# A minibinder against an aminoglycoside phosphotransferase domain-containing protein

The binder covered a surface of helices and loops rich in arginine and lysine, with aromatic side chains set among the charges. This surface belonged to an aminoglycoside phosphotransferase domain-containing protein from Sordariomycetes. The 68-residue binder met it with two helices and their connecting loop.

Target sequence: MEHPSRHMQMIKQDAEERQSRNPMVDRFRPSFTPADGDEIATLVTRRISYYYTTKVFVKRQPHTDELGLDCFGNPAVRPYIADRLRNEAAVLQFLAKHTTIPVPKFLDLWEENGLVHLKTALIENGVELRNVDESLLSTAIMSVTAQLESDILPQLRRLRRNFMGSPNPELPVIPPHRLWRPKEKRVWPSMTKDTDEYVLCHTDLDRQNILVDPNTFKIVSILDWETAGFFLQEWELPLWTINGPQEKYRMAKEAHRREIACFDVSDTTMLAGLRTLFEIPV

Starting binder sequence: MLQEILDKLEEIKDDLELQLIDTGYVQGFDDFDADFTDPDLPDEAYELLKQIYIVDDLMDEVEAEMAQ

This is the structural model for those sequences.
Amino acid sequence: MEHPSRHMQMIKQDAEERQSRNPMVDRFRPSFTPADGDEIATLVTRRISYYYTTKVFVKRQPHTDELGLDCFGNPAVRPYIADRLRNEAAVLQFLAKHTTIPVPKFLDLWEENGLVHLKTALIENGVELRNVDESLLSTAIMSVTAQLESDILPQLRRLRRNFMGSPNPELPVIPPHRLWRPKEKRVWPSMTKDTDEYVLCHTDLDRQNILVDPNTFKIVSILDWETAGFFLQEWELPLWTINGPQEKYRMAKEAHRREIACFDVSDTTMLAGLRTLFEIPV
Amino acid sequence: MLQEILDKLEEIKDDLELQLIDTGYVQGFDDFDADFTDPDLPDEAYELLKQIYIVDDLMDEVEAEMAQ
């Protein structure tokens, strides 16, 4: 057995602590094969559940029995919950084919017991940028900024389309998290333009999604591509540079206003979903 | 008038979200999609999240009315 990395030790400790505080029965555990290796950690949640083995990482869609209740006593349905996993799979495969950006290696996307699962190769090493020692964080951010601006962001910006949305056009448009409502019911149209103005954006390029080597600050991997897609370049906010959640929130909210303006609220395509869900008389 | 109501609801939501961030319970937008059964969810954050959900429901209703 290999000595577990700091990254894997932190994941295991966090999962154990969270499960002891909010125990959930693992009724919907996916099938694993011997090639997947031995279990390291499991986190069963009312949202996405996570399984870590020595070789793989699996994200699992929640079963309806796992959702719990919202503050009004209704099942706590999450927006795009299966399609987020499908979109991440599409983006990871697209990035692997067209770029050298360090991303999780896609292994499989499948349904089991009616639930969507995404499997990637385990990333054993690194530290999330948010967890870099405070005395070194400013240096780490400068290094990450240089790497993103000189190498990674240019690679994303060369990936162009004349439409918004996933690299897989059969998937619905999933906009950045900042645009969602908790019970998001709107249908987001795949806006188009005459030119290839939309570029591939991560849309949540923040410190928890950037793994770095703790000594060199070289980016080991960029994680969590579930809301990535073709959008305007300015939709990629420099979240990793912002200190504190209040300033990050204000930046995201300002961007939200500009991003919503890209959609016509009276557009029958976007509003059709709302009319179907709400039969409101005049 | 409906747009003015929607704008006002958004202002109220923005204030509630900043208050929620100030509790220290959430760090970003994906945390606003809350688990109301979380035993670590403080009462203050619970009440703010509930108010945010109410405002979102009202915004959905206003937008649906605007679509007619």

All structures and effects described here were computed, and none was tested experimentally. Each mutant was made from, and compared with, the working design, meaning the best design up to that point.

## F29A/E65M

Binder loop residue F29 rested against target H177, R178, Y249 and A252, while E65 in helix 2 grazed target I280. For this mutant, the interface was predicted to bind about as well, and neither change was kept. A29 retained contact with target Y249, and M65 had no steady partner. New contacts, including a salt bridge from binder D33 to target R47, may have offset the missing ring.

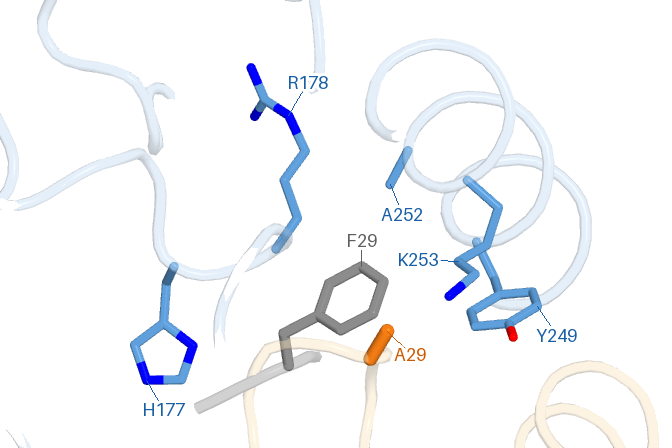
F29A beside target H177, R178, Y249 and A252, with the old side chain gray, the new one orange and target residues blue. Throughout, dashed lines are the polar contacts of just the one model drawn; the text goes by what most predictions agree on, which may be fewer bonds.

## D33Y/D56R

Binder D33, in the loop, made a salt bridge with target R78 and a backbone hydrogen bond to R47. D56 in helix 2 lay against target R181 and P182. The pair amounted to a predicted downgrade and was dropped. The binder shifted, with Y33 meeting target W180, R181 and P182. Losing the loop's polar anchor could have been responsible, as could repulsion between R56 and target R181.

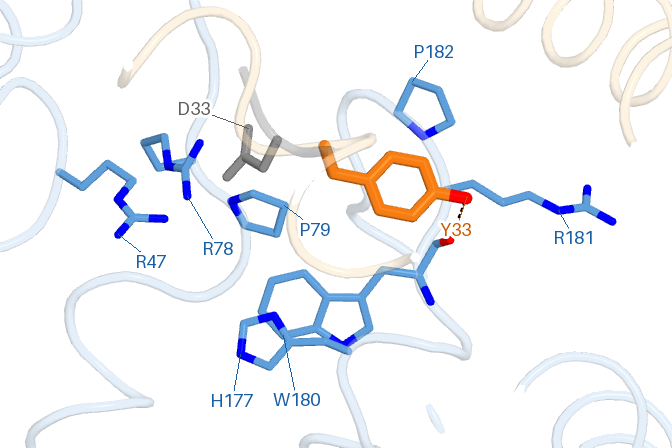
D33Y with target R47, R78, W180, R181 and P182.

## I21A/E65P

Binder I21 in helix 1 nestled against target P245, Q246 and Y249, and E65 brushed target I280. The computed verdict was a greatly impaired binder, which was discarded. The pose moved, and A21 reached only target P245. Alanine removed hydrophobic bulk and proline may have disrupted helix 2, but their effects could not be separated.

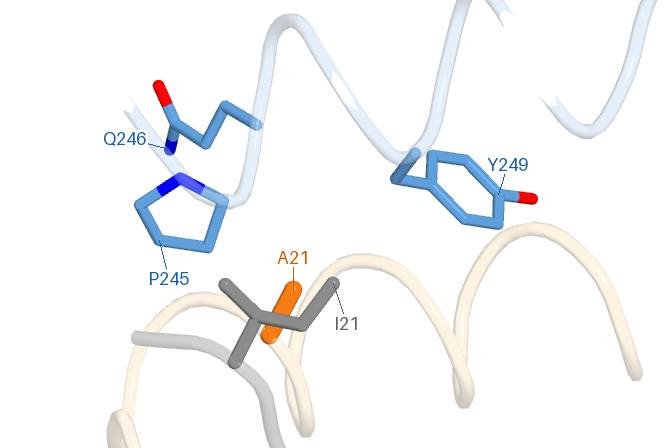
I21A with target P245, Q246 and Y249.

## E17Q/Y53K

Binder E17 in helix 1 hydrogen-bonded to target Y249 and paired with K253. Y53 in helix 2 covered target C71, F72 and P182. Modelled binding after E17Q/Y53K was weaker, so the working design stood. Q17 still touched target Y249 but lost the polar bonds, while K53 retained only target C71. Both changes also made the binder more positive, probably a poor match for this basic surface.

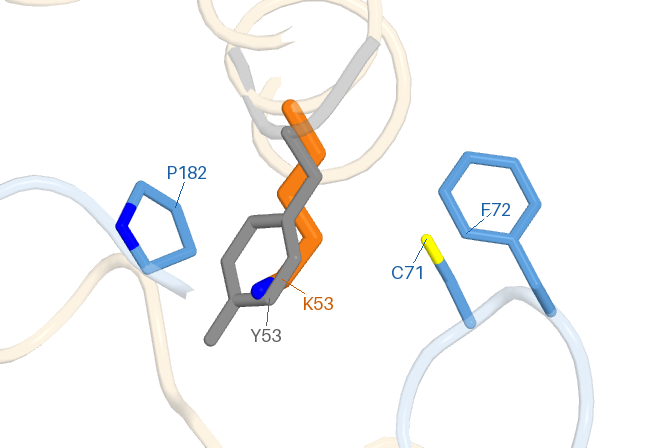
Y53K with target C71, F72 and P182.

## D14T/F29P

Binder D14 in helix 1 hydrogen-bonded to target Y249 and formed salt bridges with K253 and R257. F29 lay on target H177, R178, Y249 and A252. With these changes, the complex was expected to hold about as before, and they were not adopted. Both new residues touched target Y249, as did binder F32, which may have compensated for the lost interactions.

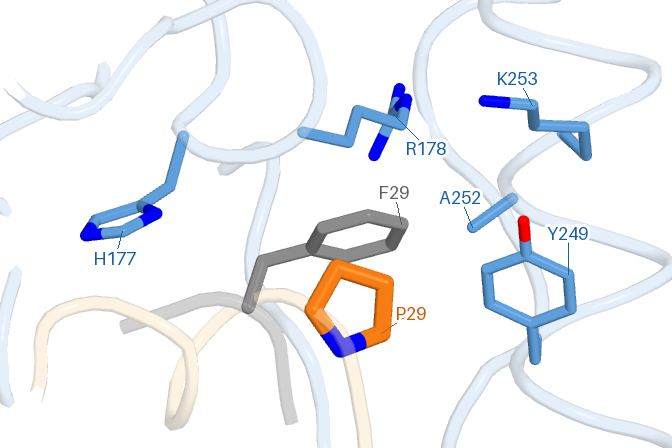
F29P with target H177, R178, Y249 and A252.

## L18F/F36I

Binder L18 in helix 1 leaned on target Y249, and loop residue F36 on target D70 and C71. Swapping in L18F/F36I left a weaker predicted binder, which was set aside. F18 only skimmed target Q246 and Y249, suggesting that the ring fitted poorly. I36 kept the same partners, but the loop lost hydrogen bonds to target R78 and R46, perhaps because its seating changed.

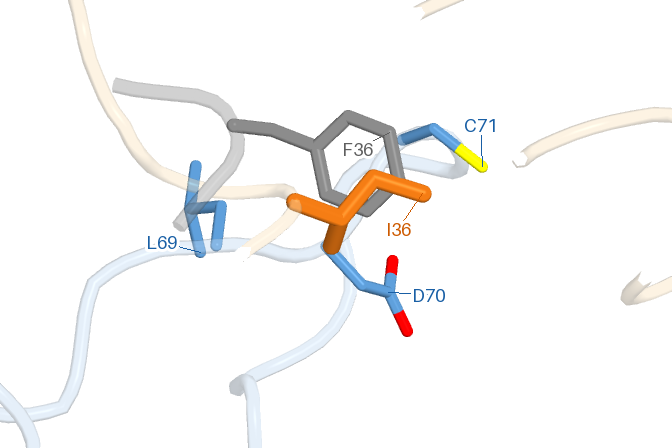
F36I with target L69, D70 and C71.

## M1S/D30S

The binder's N-terminal M1 had no lasting target contact, and loop residue D30 touched target H177. For this mutant, the interface was predicted to bind better, and both changes entered the working design. S1 remained free and S30 still touched target H177. Binder Y46 replaced Y53 against target C71. These contacts did not explain the gain, and neither change could be credited alone.

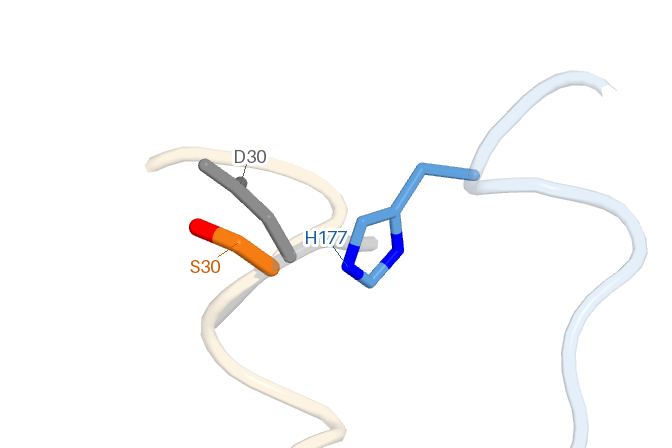
D30S with target H177.

## D14E/A34K

Binder D14 paired with target K253 and R257, while loop residue A34 made a backbone hydrogen bond to target R78. This was a large downgrade to predicted binding, and it was rejected. E14 kept the salt bridge to target R257, whereas K34 lost the backbone bond and merely grazed target R47. The earlier tolerance of threonine at position 14 cast suspicion on A34K, although glutamate's extra length might also have mattered.

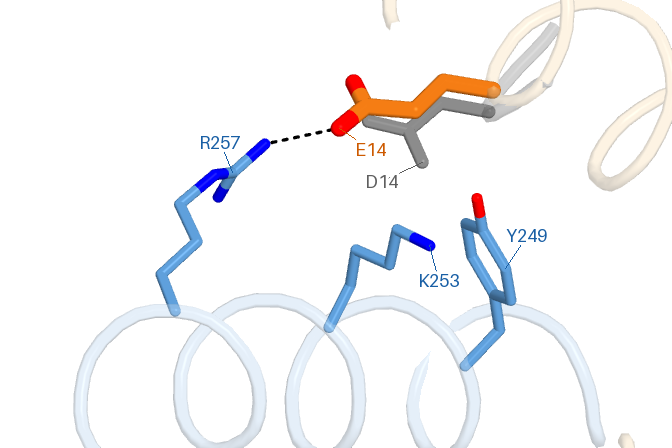
D14E with target Y249, K253 and R257.

## M59S/E63A

In binder helix 2, M59 lay against target R181 and E63 formed a salt bridge with it. The modelled verdict was a severely impaired binder, and neither change was retained. In a shifted pose, S59 scarcely reached target R181 and A63 met target T268. The helix also lost packing against target L271, L274 and F278, suggesting that its hold on the arginine had helped position it.

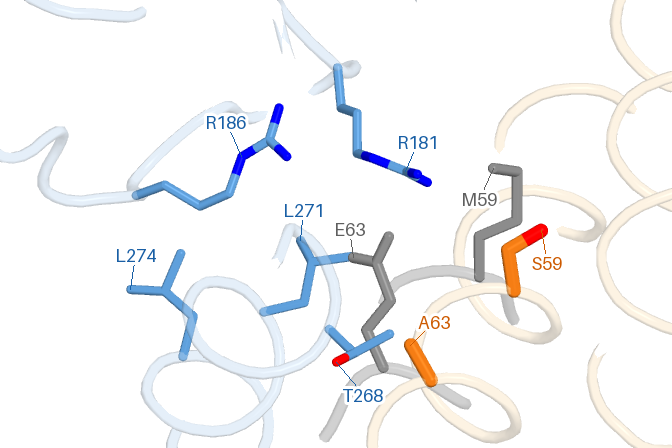
M59S/E63A with target R181, T268, L271 and L274.

## D38L/I54V

Binder loop residue D38 lightly touched target N22, and I54 in helix 2 pressed on target F72. Owing to these changes, the complex was predicted to weaken greatly, so they were dropped. V54 hardly reached target F72. L38 settled on target C71, while binder D33 lost its bonds to target R47 and R78. Both loop rearrangement and thinner hydrophobic packing were plausible causes.

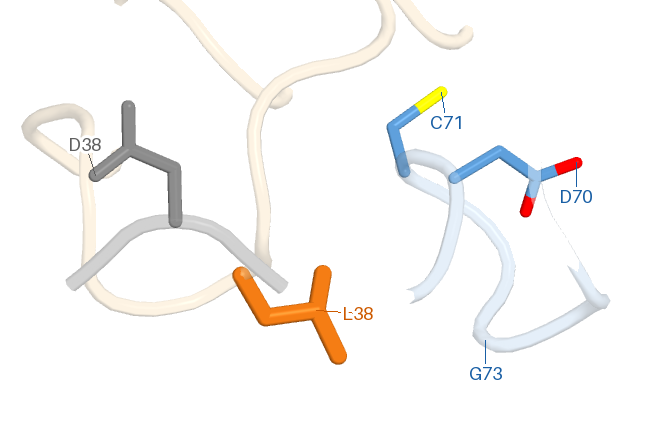
D38L with target D70, C71 and G73, the old binder overlaid on the new pose.

## F36L/I54V

Binder F36 sat against target D70 and C71, and I54 against target F72. Introducing F36L/I54V gave a much weaker computed binder, which was discarded. L36 lost target D70, and binder A34 lost its backbone bond to target R78, although V54 still met target F72. Smaller side chains probably filled this patch less well. I54V had now appeared in two large predicted losses, though never alone.

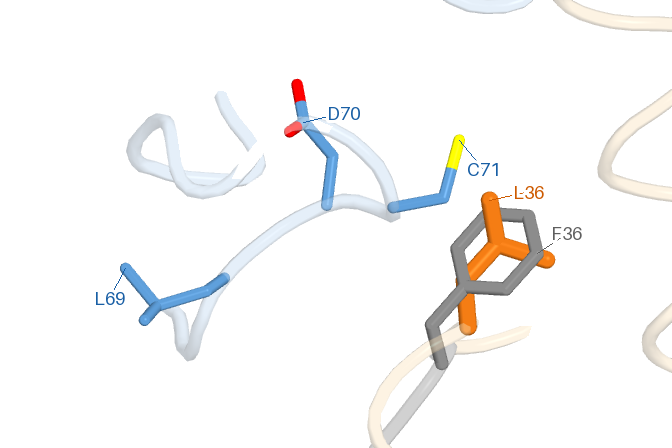
F36L with target L69, D70 and C71.

## Q27S/D56S

Binder loop residue Q27 had no steady partner. D56 touched target R181 and P182 and, in this working design, formed a salt bridge with that arginine. The mutant's interface was predicted to bind better, and both changes were carried forward. S27 grazed target K248, and S56 kept target P182 but gave up the salt bridge. Binder K13 no longer lay near target R181, and D14 regained a backbone hydrogen bond to target Y249. These adjustments may have helped, but neither serine was tested separately.

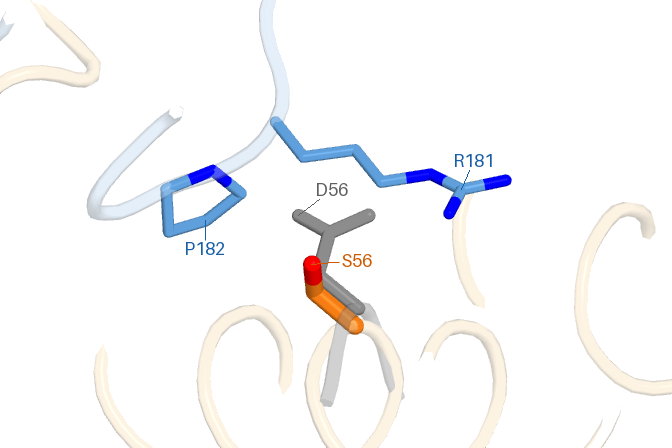
D56S with target R181 and P182.

## D57E/D60N

In binder helix 2, D57 paired with target K183, while D60 paired with target R181 and touched L274. Predicted binding after D57E/D60N was weaker, and the working design was unchanged. E57 added contacts with target F72 and K185. N60 offered target R181 only a hydrogen bond and left L274, losses that may have outweighed those additions.

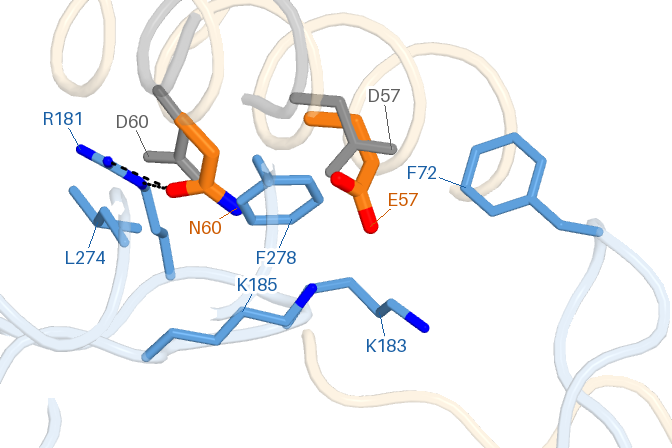
D57E/D60N with target F72, R181, K183, K185 and L274.

## K50R/D60N

Binder K50 in helix 2 lay along target C71 and F72, and D60 engaged target R181 and L274. With this pair, the modelled complex weakened, and the mutant was not kept. R50 lost target F72. N60 hydrogen-bonded to target R181 and the backbone of K183. Both D60N mutants thus suggested that a neutral amide could not replace the charge, although each carried another change.

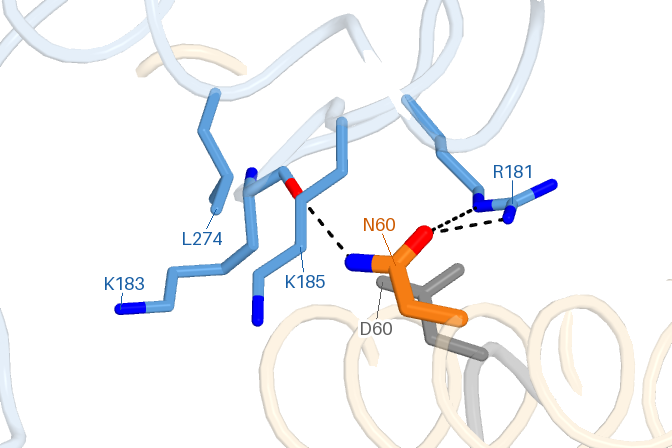
D60N with target R181, K183, K185 and L274.

## The final design and what the target favors

The best design carried M1S/Q27S/D30S/D56S. It was predicted to bind far better than the starting binder, with a confidently modelled interface.

Final binder sequence: SLQEILDKLEEIKDDLELQLIDTGYVSGFSDFDADFTDPDLPDEAYELLKQIYIVSDLMDEVEAEMAQ

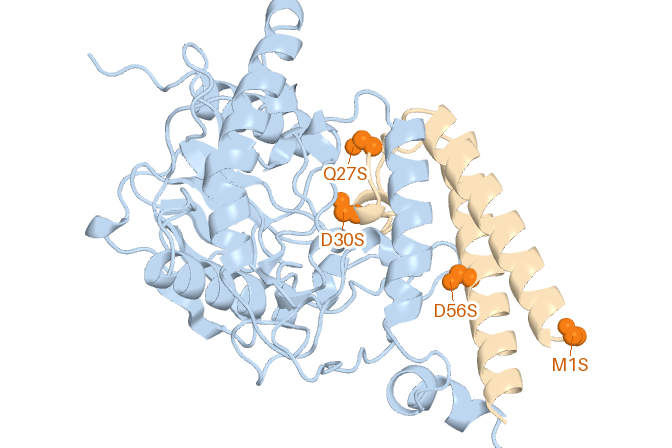
The final complex, with the target pale blue, the binder pale orange and the M1S/Q27S/D30S/D56S side chains as orange spheres.

Because changes came in pairs, preferences at single positions remained inferences. The predictions favored acidic binder residues facing the target's positive charges: E17 opposite K253, D33 opposite R78, and D60 and E63 opposite R181. They also favored well-fitted hydrophobic side chains, with binder L18 and I21 on target Y249, binder F36, Y53 and I54 around target C71 and F72, and binder M59 along target R181.

Serine suited binder positions 1, 27, 30 and 56, while F29 appeared replaceable despite its broad contacts. The predictions argued against adding positive charge at binder positions 34, 53 or 56, trimming the hydrophobic anchors, placing proline in helix 2, or disturbing the loop's bonds to target R78.